Reading an antibody interface on a bacterial DUF2116 protein

Let's begin with a tyrosine that sits in a helix near the end of our target, a bacterial DUF2116 family Zn-ribbon domain-containing protein. It marks one side of a site that continues across aromatic strands to a loop rich in lysine. Facing that site is an antibody Fv, and we are going to compare a series of its variants. Every structure and outcome here is predicted by a model, and none is measured at the bench.

The target sequence: MKKCPVCESVIVGRTDKKFCSAKCKSVHQYETRQQTEAFYLEVDRQLKINRKILKTYNYKGYTTVRKSALLNDGFNPGFFTHYWKNSRGDVYFFVYDYGFLDLKKSGKNKYLIVQWQEYMRK

The starting Fv: VH: QVQLVQSGAEVKKPGASVKVSCKAFGYTSTDYYTHWVRQAPGQGLEWVGWISLYDGKTRYAQKFQGRVTMTRDTSISTAYMELSRLRSDDTAVYYCARSLLPTPFLFGSWGQGTMVTVSS VL: DIQMTQSPSSVSASVGDRVTIACQASQYIGDSVNWYQQRPGKAPQLLISADEVLESGVPSRFSGSGSGTDFTLTINSLQPEDFATYYCQQYRIDPLTFGGGTKLEIK

A model of the two together, with the target as the first chain:
């Protein structure tokens, strides 16, 4: 006796039918993704949050802000997609198309926020 | 340490044009913006615009849009600023300054300045 | 355009004094301000970037502070070589704009 994995109703029909309805199939797919991809979704969510925060502060392609302001908004500097170095060796971490440079080497509690430029593509 | 060396003083009549050069010595690199900043006698600093030595893109202050043209020749590490339709209130020392990519706002190296005098 | 208003326009002080120069932006600029020193007959030199970051080789007697619209440059224990004009410069909103300058005269 075959039962739907979502609602536990008896499945009626073909032997290869796995769900009692299209609705239960959709619910199962959603719940499976939440269980199997939890860490990916966690990282993806934080990256989206970080990008939104950097974009909010970045006016005209660059700005300097206190770290506490970004952190209070939910920014997490441990989550970025890639980096770019200038010829002086300054490392800019990017969250997609917005980047940040930690000014801690200068003894300051600030980030410099920049926007991705085409010349950075290599 | 980079050294920026500008062309010599110019005396021009109203309506003429002037072209000032800014040559870099000490190392060759195209990952800089070259800015032009002017200072009228006894006055403060006024930003004119920048040119990216990397790709030649420019940005001009709106006050100068239509009268200023910035160019570069990367083969000789030189940037140029041409200001046309000169007026007496264009009399100033014109400085070049450089900022390292990606930030066109940190003027870390400056040229010695070029005096441009506009008089009838 | 953002107007940067410096005060005072000039100040006379003695060696060893503490001098404070103020700069006010006409609208919010966060921490997006630089400070320059210009000695007579010379090009300006960057002293402080991003409100408070001392450039390499700048003596620790120089400091910057502020946020939003109000910024200060402080020189502790003034030295004879500090005779110069000081400019603030904002970089938040194009065009880049400078303050009118503060001339520091050493007695």
């Amino acid at each position: 006796m075959k039962k739907c994995p979502v609602c536990e109703s008896v499945i009626v029909g073909r032997t290869d039918k796995k769900f009692c309805s299209a609705k239960c199939k959709s619910v199962h797919q959603y719940e499976t993704r939440q269980q199997t991809e939890a860490f990916y979704l966690e990282v993806d969510r934080q990256l989206k949050i970080n990008r939104k925060i950097l974009k909010t502060y970045n006016y005209k392609g660059y700005t300097t802000v206190r770290k506490s302001a970004l952190l209070n908004d939910g920014f997490n500097p441990g989550f970025f997609t890639h980096y770019w170095k200038n010829s002086r060796g300054d490392v800019y971490f990017f969250v997609y198309d917005y980047g940040f440079l930690d000014l801690k080497k200068s003894g300051k509690n600030k980030y410099l926020i920049v926007q991705w430029q085409e010349y950075m593509r290599k | 340490q980079v050294q920026l060396v500008q062309s010599g003083a110019e005396v021009k009549k109203p309506g003429a044009s002037v072209k000032v050069s800014c040559k870099a010595f000490g190392y060759t690199s195209t990952d800089y913006y070259t800015h032009w900043v002017r200072q009228a006698p006894g006055q403060g600093l006024e930003w004119v615009g920048w040119i990216s030595l990397y790709d030649g893109k420019t940005r001009y202050a709106q006050k100068f849009q239509g009268r200023v043209t910035m160019t570069r020749d990367t083969s000789i590490s030189t940037a140029y600023m041409e200001l046309s339709r000169l007026r007496s209130d264009d009399t100033a020392v014109y400085y070049c300054a450089r900022s390292l990519l990606p930030t066109p706002f940190l003027f870390g190296s400056w040229g010695q300045g070029t005096m441009v005098t506009v008089s009838s | 355009d953002i107007q940067m208003t410096q005060s005072p326009s000039s100040v006379s002080a003695s060696v060893g004094d503490r001098v404070t120069i103020a700069c006010q932006a006409s609208q919010y600029i966060g921490d997006s301000v630089n400070w320059y020193q210009q000695r007579p007959g010379k090009a300006p030199q960057l002293l402080i970037s991003a409100d408070e970051v001392l450039e390499s080789g700048v003596p620790s007697r120089f400091s910057g502070s502020g946020s939003g619209t109000d910024f200060t440059l402080t020189i502790n224990s003034l030295q004879p070589e500090d005779f110069a004009t000081y400019y603030c410069q904002q970089y938040r909103i194009d065009p880049l704009t400078f303050g009118g300058g503060t001339k520091l005269e050493i007695k």

Numbering runs sequentially along each chain, without any antibody scheme. Binder residues carry HC or LC, for heavy or light chain, and residues without a prefix belong to the target. Our tyrosine is Y119. At the start, HC Y54 and HC L101 rest against it, while the rest of CDR-H3 reaches across W84, Y92, L112 and Y62. The light chain brings acidic side chains to R66 and K110. Each variant is built on the best design so far, which I call the parent, and is compared with it.

We start with HC S52N, in CDR-H2, and predicted affinity rises. The serine has no steady contact with the target, and the asparagine only grazes Y119. Farther away, LC R92 picks up T63, while LC V53 lets go of S106 and K108. These shifts don't clearly explain the gain, but the edit is carried forward.

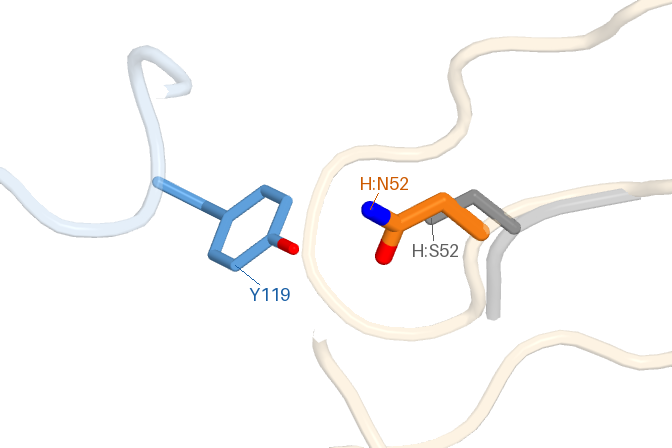
HC S52N beside target Y119, with the old side chain in gray, the new one in orange and the target in blue. Here and below, any dashes link polar atoms that lie close in one sampled model; the discussion ignores those that don't recur across predictions.

With LC D31W, in CDR-L1, the modelled interaction gets much weaker. The aspartate lies against T64 and K110 and forms salt bridges with R66 and K110. Tryptophan touches V65, R66 and K110 but cannot pair with their charges. The edit changes both charge and size, and one plausible reading is that the large ring fits poorly between these long basic side chains. We keep the aspartate.

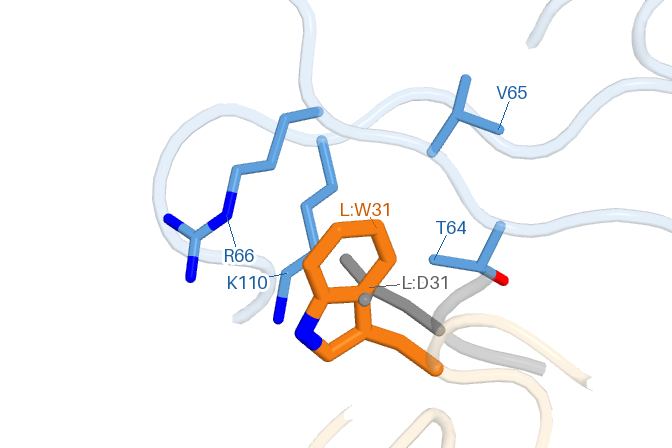
LC D31W with target T64, V65, R66 and K110.

In CDR-H3, HC P102D gives a predicted gain. Proline sits against W84, Y92 and M120. Aspartate gives up M120 but stays against the aromatic rings, and it adds hydrogen bonds to N86, Y92 and Y119, along with a backbone bond to Y119. Next door, HC L101 switches its backbone hydrogen bond from N86 to Q117. This aromatic pocket also offers hydrogen bond donors, which a carboxylate can use and a proline ring cannot. That probably accounts for the gain, and the aspartate joins the parent.

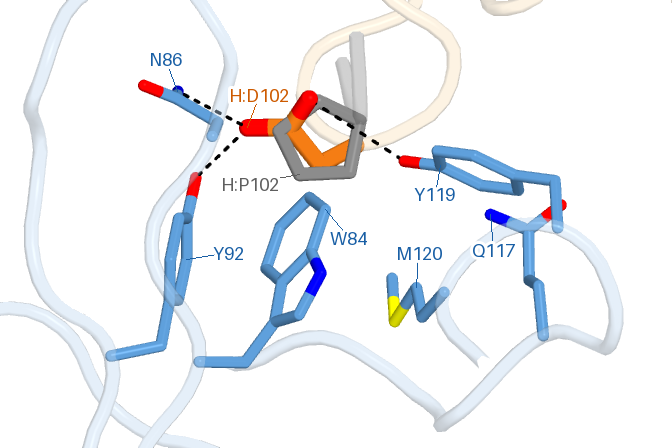
HC P102D among target W84, N86, Y92, Q117, Y119 and M120.

HC Y32M, in CDR-H1, leaves predicted affinity about the same. Tyrosine only brushes S87, and methionine finds no lasting partner, so little seems to be at stake here. The parent stays as it is.

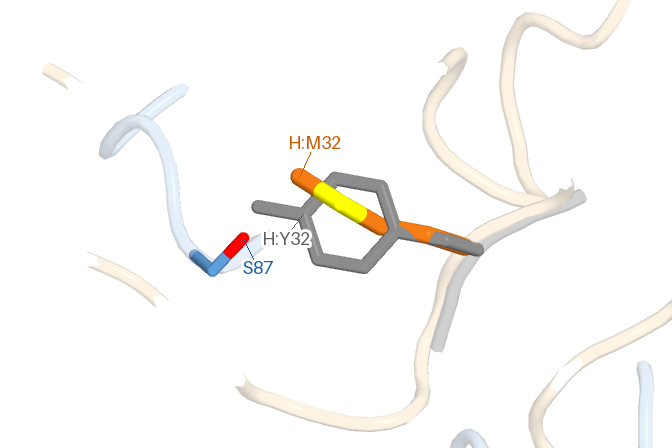
HC Y32M near target S87.

Back in CDR-H3, we try HC L101S, and predicted affinity falls. Like leucine, serine makes the backbone hydrogen bond to Q117 and touches Y119. The partners are unchanged, but a small polar side chain presumably covers less of the tyrosine ring. Leucine is retained.

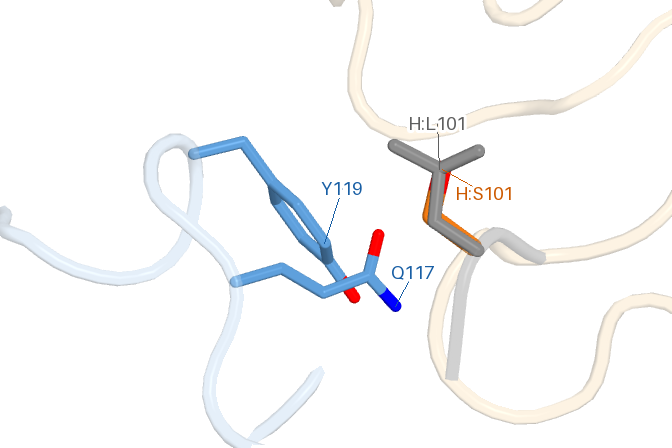
HC L101S with target Q117 and Y119.

At the same position, HC L101F brings a large predicted loss. Phenylalanine also keeps the contacts with Q117 and Y119, but consider its neighbours. HC Y54 comes away from E118 and Y119, and HC D102 loses a hydrogen bond to Y119. I infer that the bigger, rigid ring disturbs the arrangement around that tyrosine. The edit is dropped.

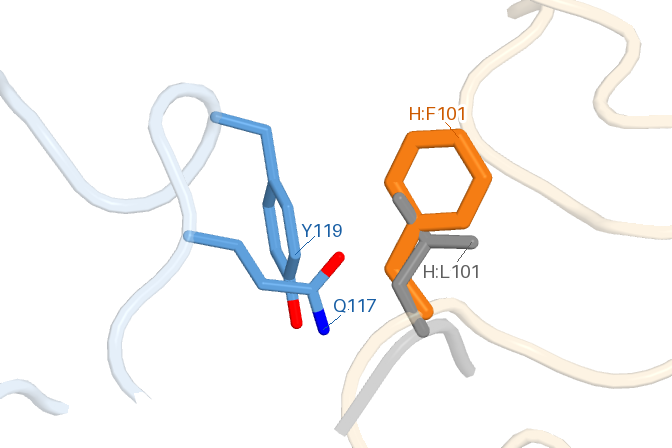
HC L101F with target Q117 and Y119.

The next variant pairs HC G108E with LC E52D, and the modelled interaction gets stronger. In CDR-H3, glutamate forms a salt bridge with R88, where glycine has no steady contact. In CDR-L2, the shorter acid keeps the salt bridge to K110. It trades packing against K108 for hydrogen bonds to S106 and to the backbone of G107 and K108. Each change makes chemical sense beside a basic loop, but they arrive together, so we can't divide the credit. Both are carried forward.

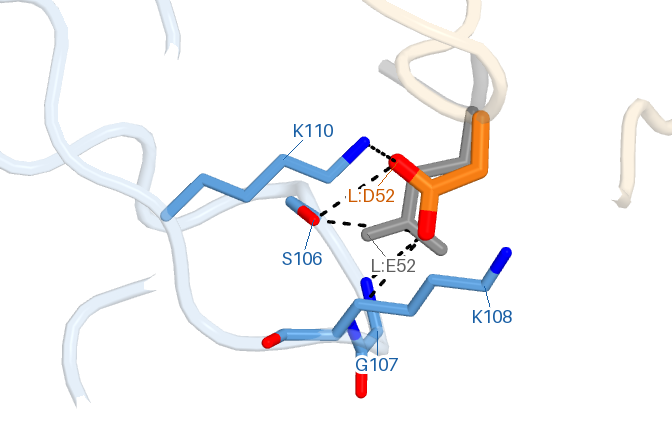
LC E52D with target S106, G107, K108 and K110.

Combining HC Y33T with LC A50N makes no clear difference to predicted affinity. In CDR-H1, threonine gives up a faint contact with Q117. In CDR-L2, asparagine replaces alanine's packing against T64 with a hydrogen bond, reaches L103 and keeps the backbone bond to K110. Meanwhile, LC D31 loses its salt bridge to K110. These changes may cancel, and neither edit is kept.

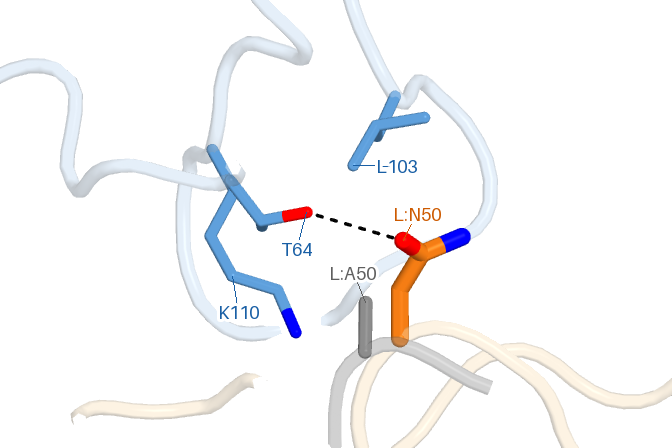
LC A50N with target T64, L103 and K110.

Now take HC L101W together with LC D31R: predicted affinity is far lower. In the parent, the leucine meets Q117 and Y119, and the aspartate pairs with R66 and K110. The variant can't be placed reliably on the target, so we have no new contacts to interpret. Crowding near Y119 and repulsion between positive charges are both plausible, but we can't separate them. The parent stands.

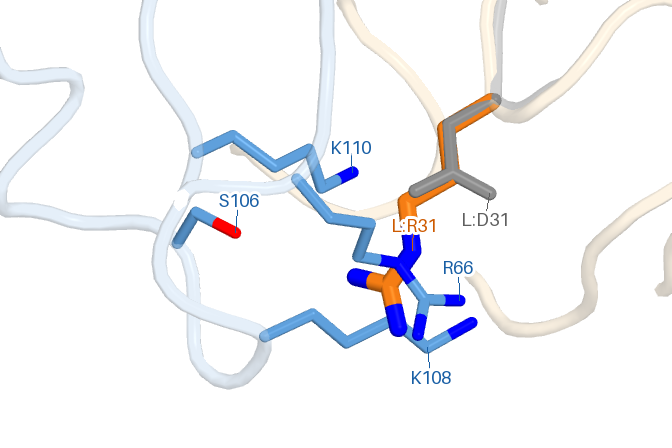
LC D31R, with the variant laid onto the parent's pose, near target R66, S106, K108 and K110.

For LC L54Y, in CDR-L2, the modelled interaction holds about level. Leucine scarcely reaches K105, and tyrosine makes no stable contact. LC A50 also slips off T64, at no evident cost. This position looks peripheral, and we stay with leucine.

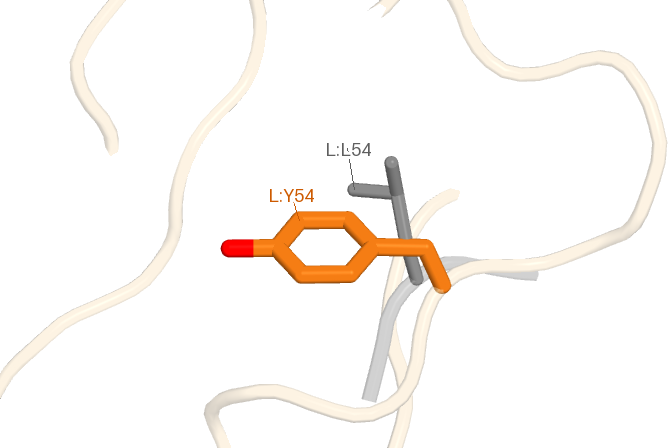
LC L54Y, with no target residue close enough to be drawn.

HC L101F comes up again, now on the parent carrying HC E108 and LC D52, and predicted affinity falls sharply. Phenylalanine preserves leucine's contacts with Q117 and Y119, yet once more HC Y54 loses its packing against Y119 and HC D102 loses a hydrogen bond to it. Seeing the same disruption in another background supports the crowding explanation. Leucine stays.

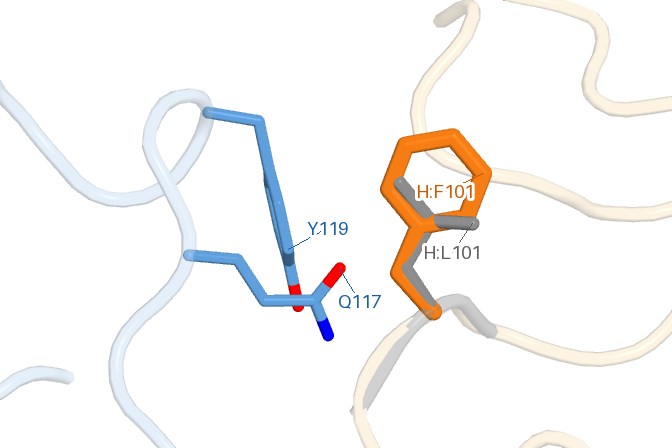
HC L101F in the updated parent, with target Q117 and Y119.

One position earlier, HC L100G leaves predicted affinity essentially unchanged. Removing the side chain removes its contact with R88. HC D102 then forms a salt bridge with that arginine, while losing its packing against N86 and a hydrogen bond to Y119. The loop may be exchanging interactions of similar worth. We don't carry this edit forward.

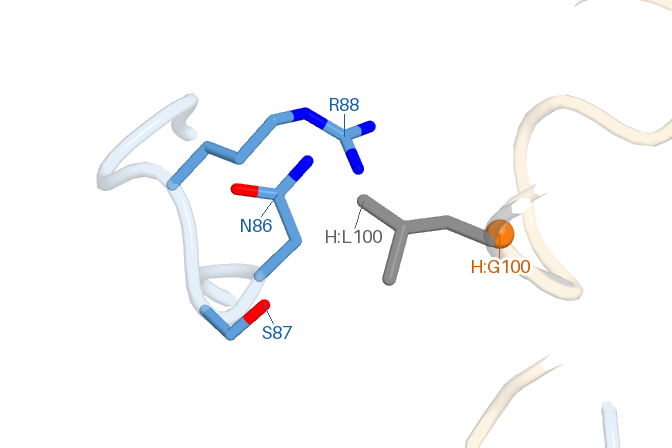
HC L100G with target N86, S87 and R88.

With HC L101V, the modelled interaction gets weaker. Valine still touches Y119, but the backbone hydrogen bond to Q117 is gone. Valine is shorter than leucine and branches closer to the backbone, which suggests that this position needs a particular shape as well as a hydrophobic surface. The parent is unchanged.

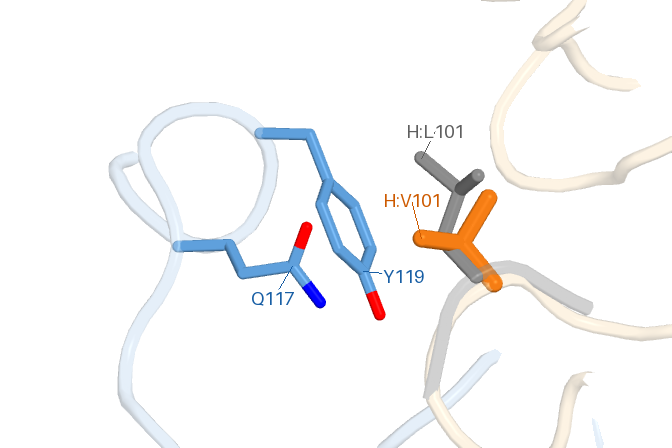
HC L101V with target Q117 and Y119.

Next come HC Y54R and HC D102P together, and predicted affinity stays about where it is. In CDR-H2, arginine loses tyrosine's contact with E118, but it still lies against Y119 and bonds to its backbone. Proline returns to W84, Y92 and M120, giving up the aspartate's hydrogen bonds, while HC Y33 gains one to Y119. Since aspartate outranks proline in the earlier comparison, the arginine may be compensating, though no variant tests it alone. Neither edit is adopted.

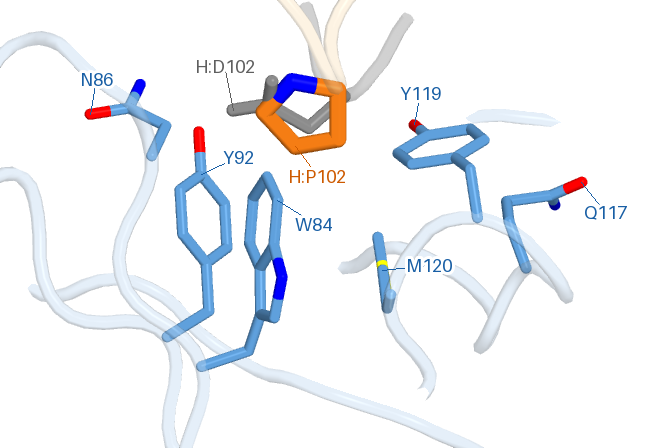
HC D102P among target W84, N86, Y92, Q117, Y119 and M120.

LC D31Q gives neither a clear predicted gain nor a loss. Glutamine gives up the salt bridges to R66 and K110, yet it rests against those residues and adds a backbone hydrogen bond to T64. So the negative charge appears dispensable here, and bulk becomes the likelier explanation for the tryptophan result. The parent keeps its aspartate.

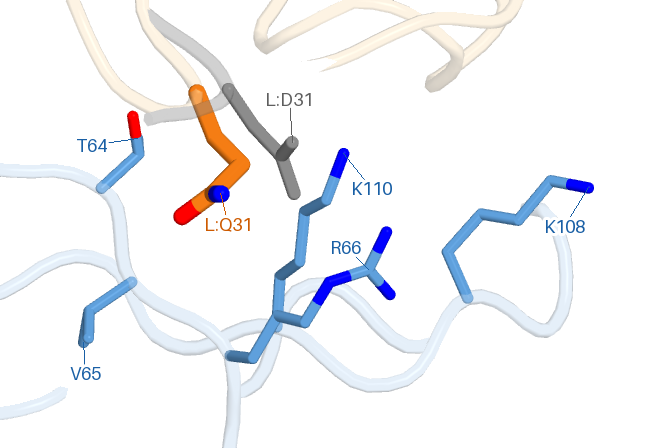
LC D31Q with target T64, V65, R66, K108 and K110.

That leaves the design carrying HC S52N, HC P102D, HC G108E and LC E52D as the best of the series. Its predicted affinity is far higher than that of the start, and its interface is modelled with confidence.

Its sequence: VH: QVQLVQSGAEVKKPGASVKVSCKAFGYTSTDYYTHWVRQAPGQGLEWVGWINLYDGKTRYAQKFQGRVTMTRDTSISTAYMELSRLRSDDTAVYYCARSLLDTPFLFESWGQGTMVTVSS VL: DIQMTQSPSSVSASVGDRVTIACQASQYIGDSVNWYQQRPGKAPQLLISADDVLESGVPSRFSGSGSGTDFTLTINSLQPEDFATYYCQQYRIDPLTFGGGTKLEIK

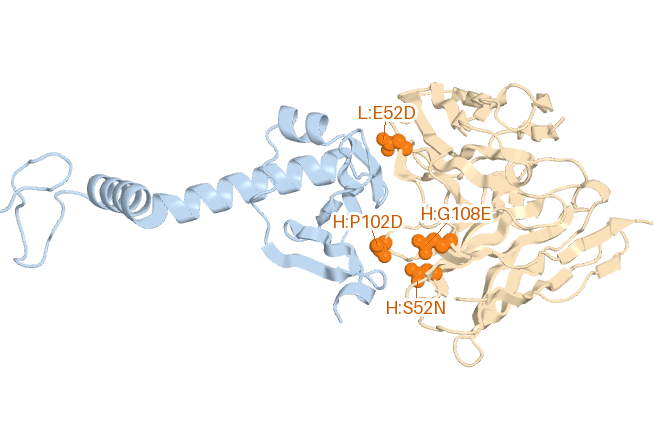
The whole final complex, with the target in pale blue, the binder in pale orange and the side chains that differ from the start as orange spheres.

So what does this target want? Around Y119, the predictions favor a closely fitted CDR-H3. That means leucine at HC 101, against the tyrosine ring, and a hydrogen bond acceptor such as aspartate at HC 102, reaching N86, Y92 and Y119. HC P104 and HC F105 supply nonpolar cover for Y62, although no variant tests them. Nearby, asparagine is preferred to serine at HC 52, for reasons the contacts leave unclear.

Toward the basic loops, the predictions favor acids, with glutamate at HC 108 facing R88 and aspartate at LC 52 facing S106 through K110, supported only as a pair. LC 31 accepts a modest polar side chain, either aspartate or glutamine, while HC 32, HC 100 and LC 54 tolerate the edits tried without benefit. What the predictions tell us to avoid is a bulky ring at LC 31, and either a smaller side chain or an aromatic one at HC 101.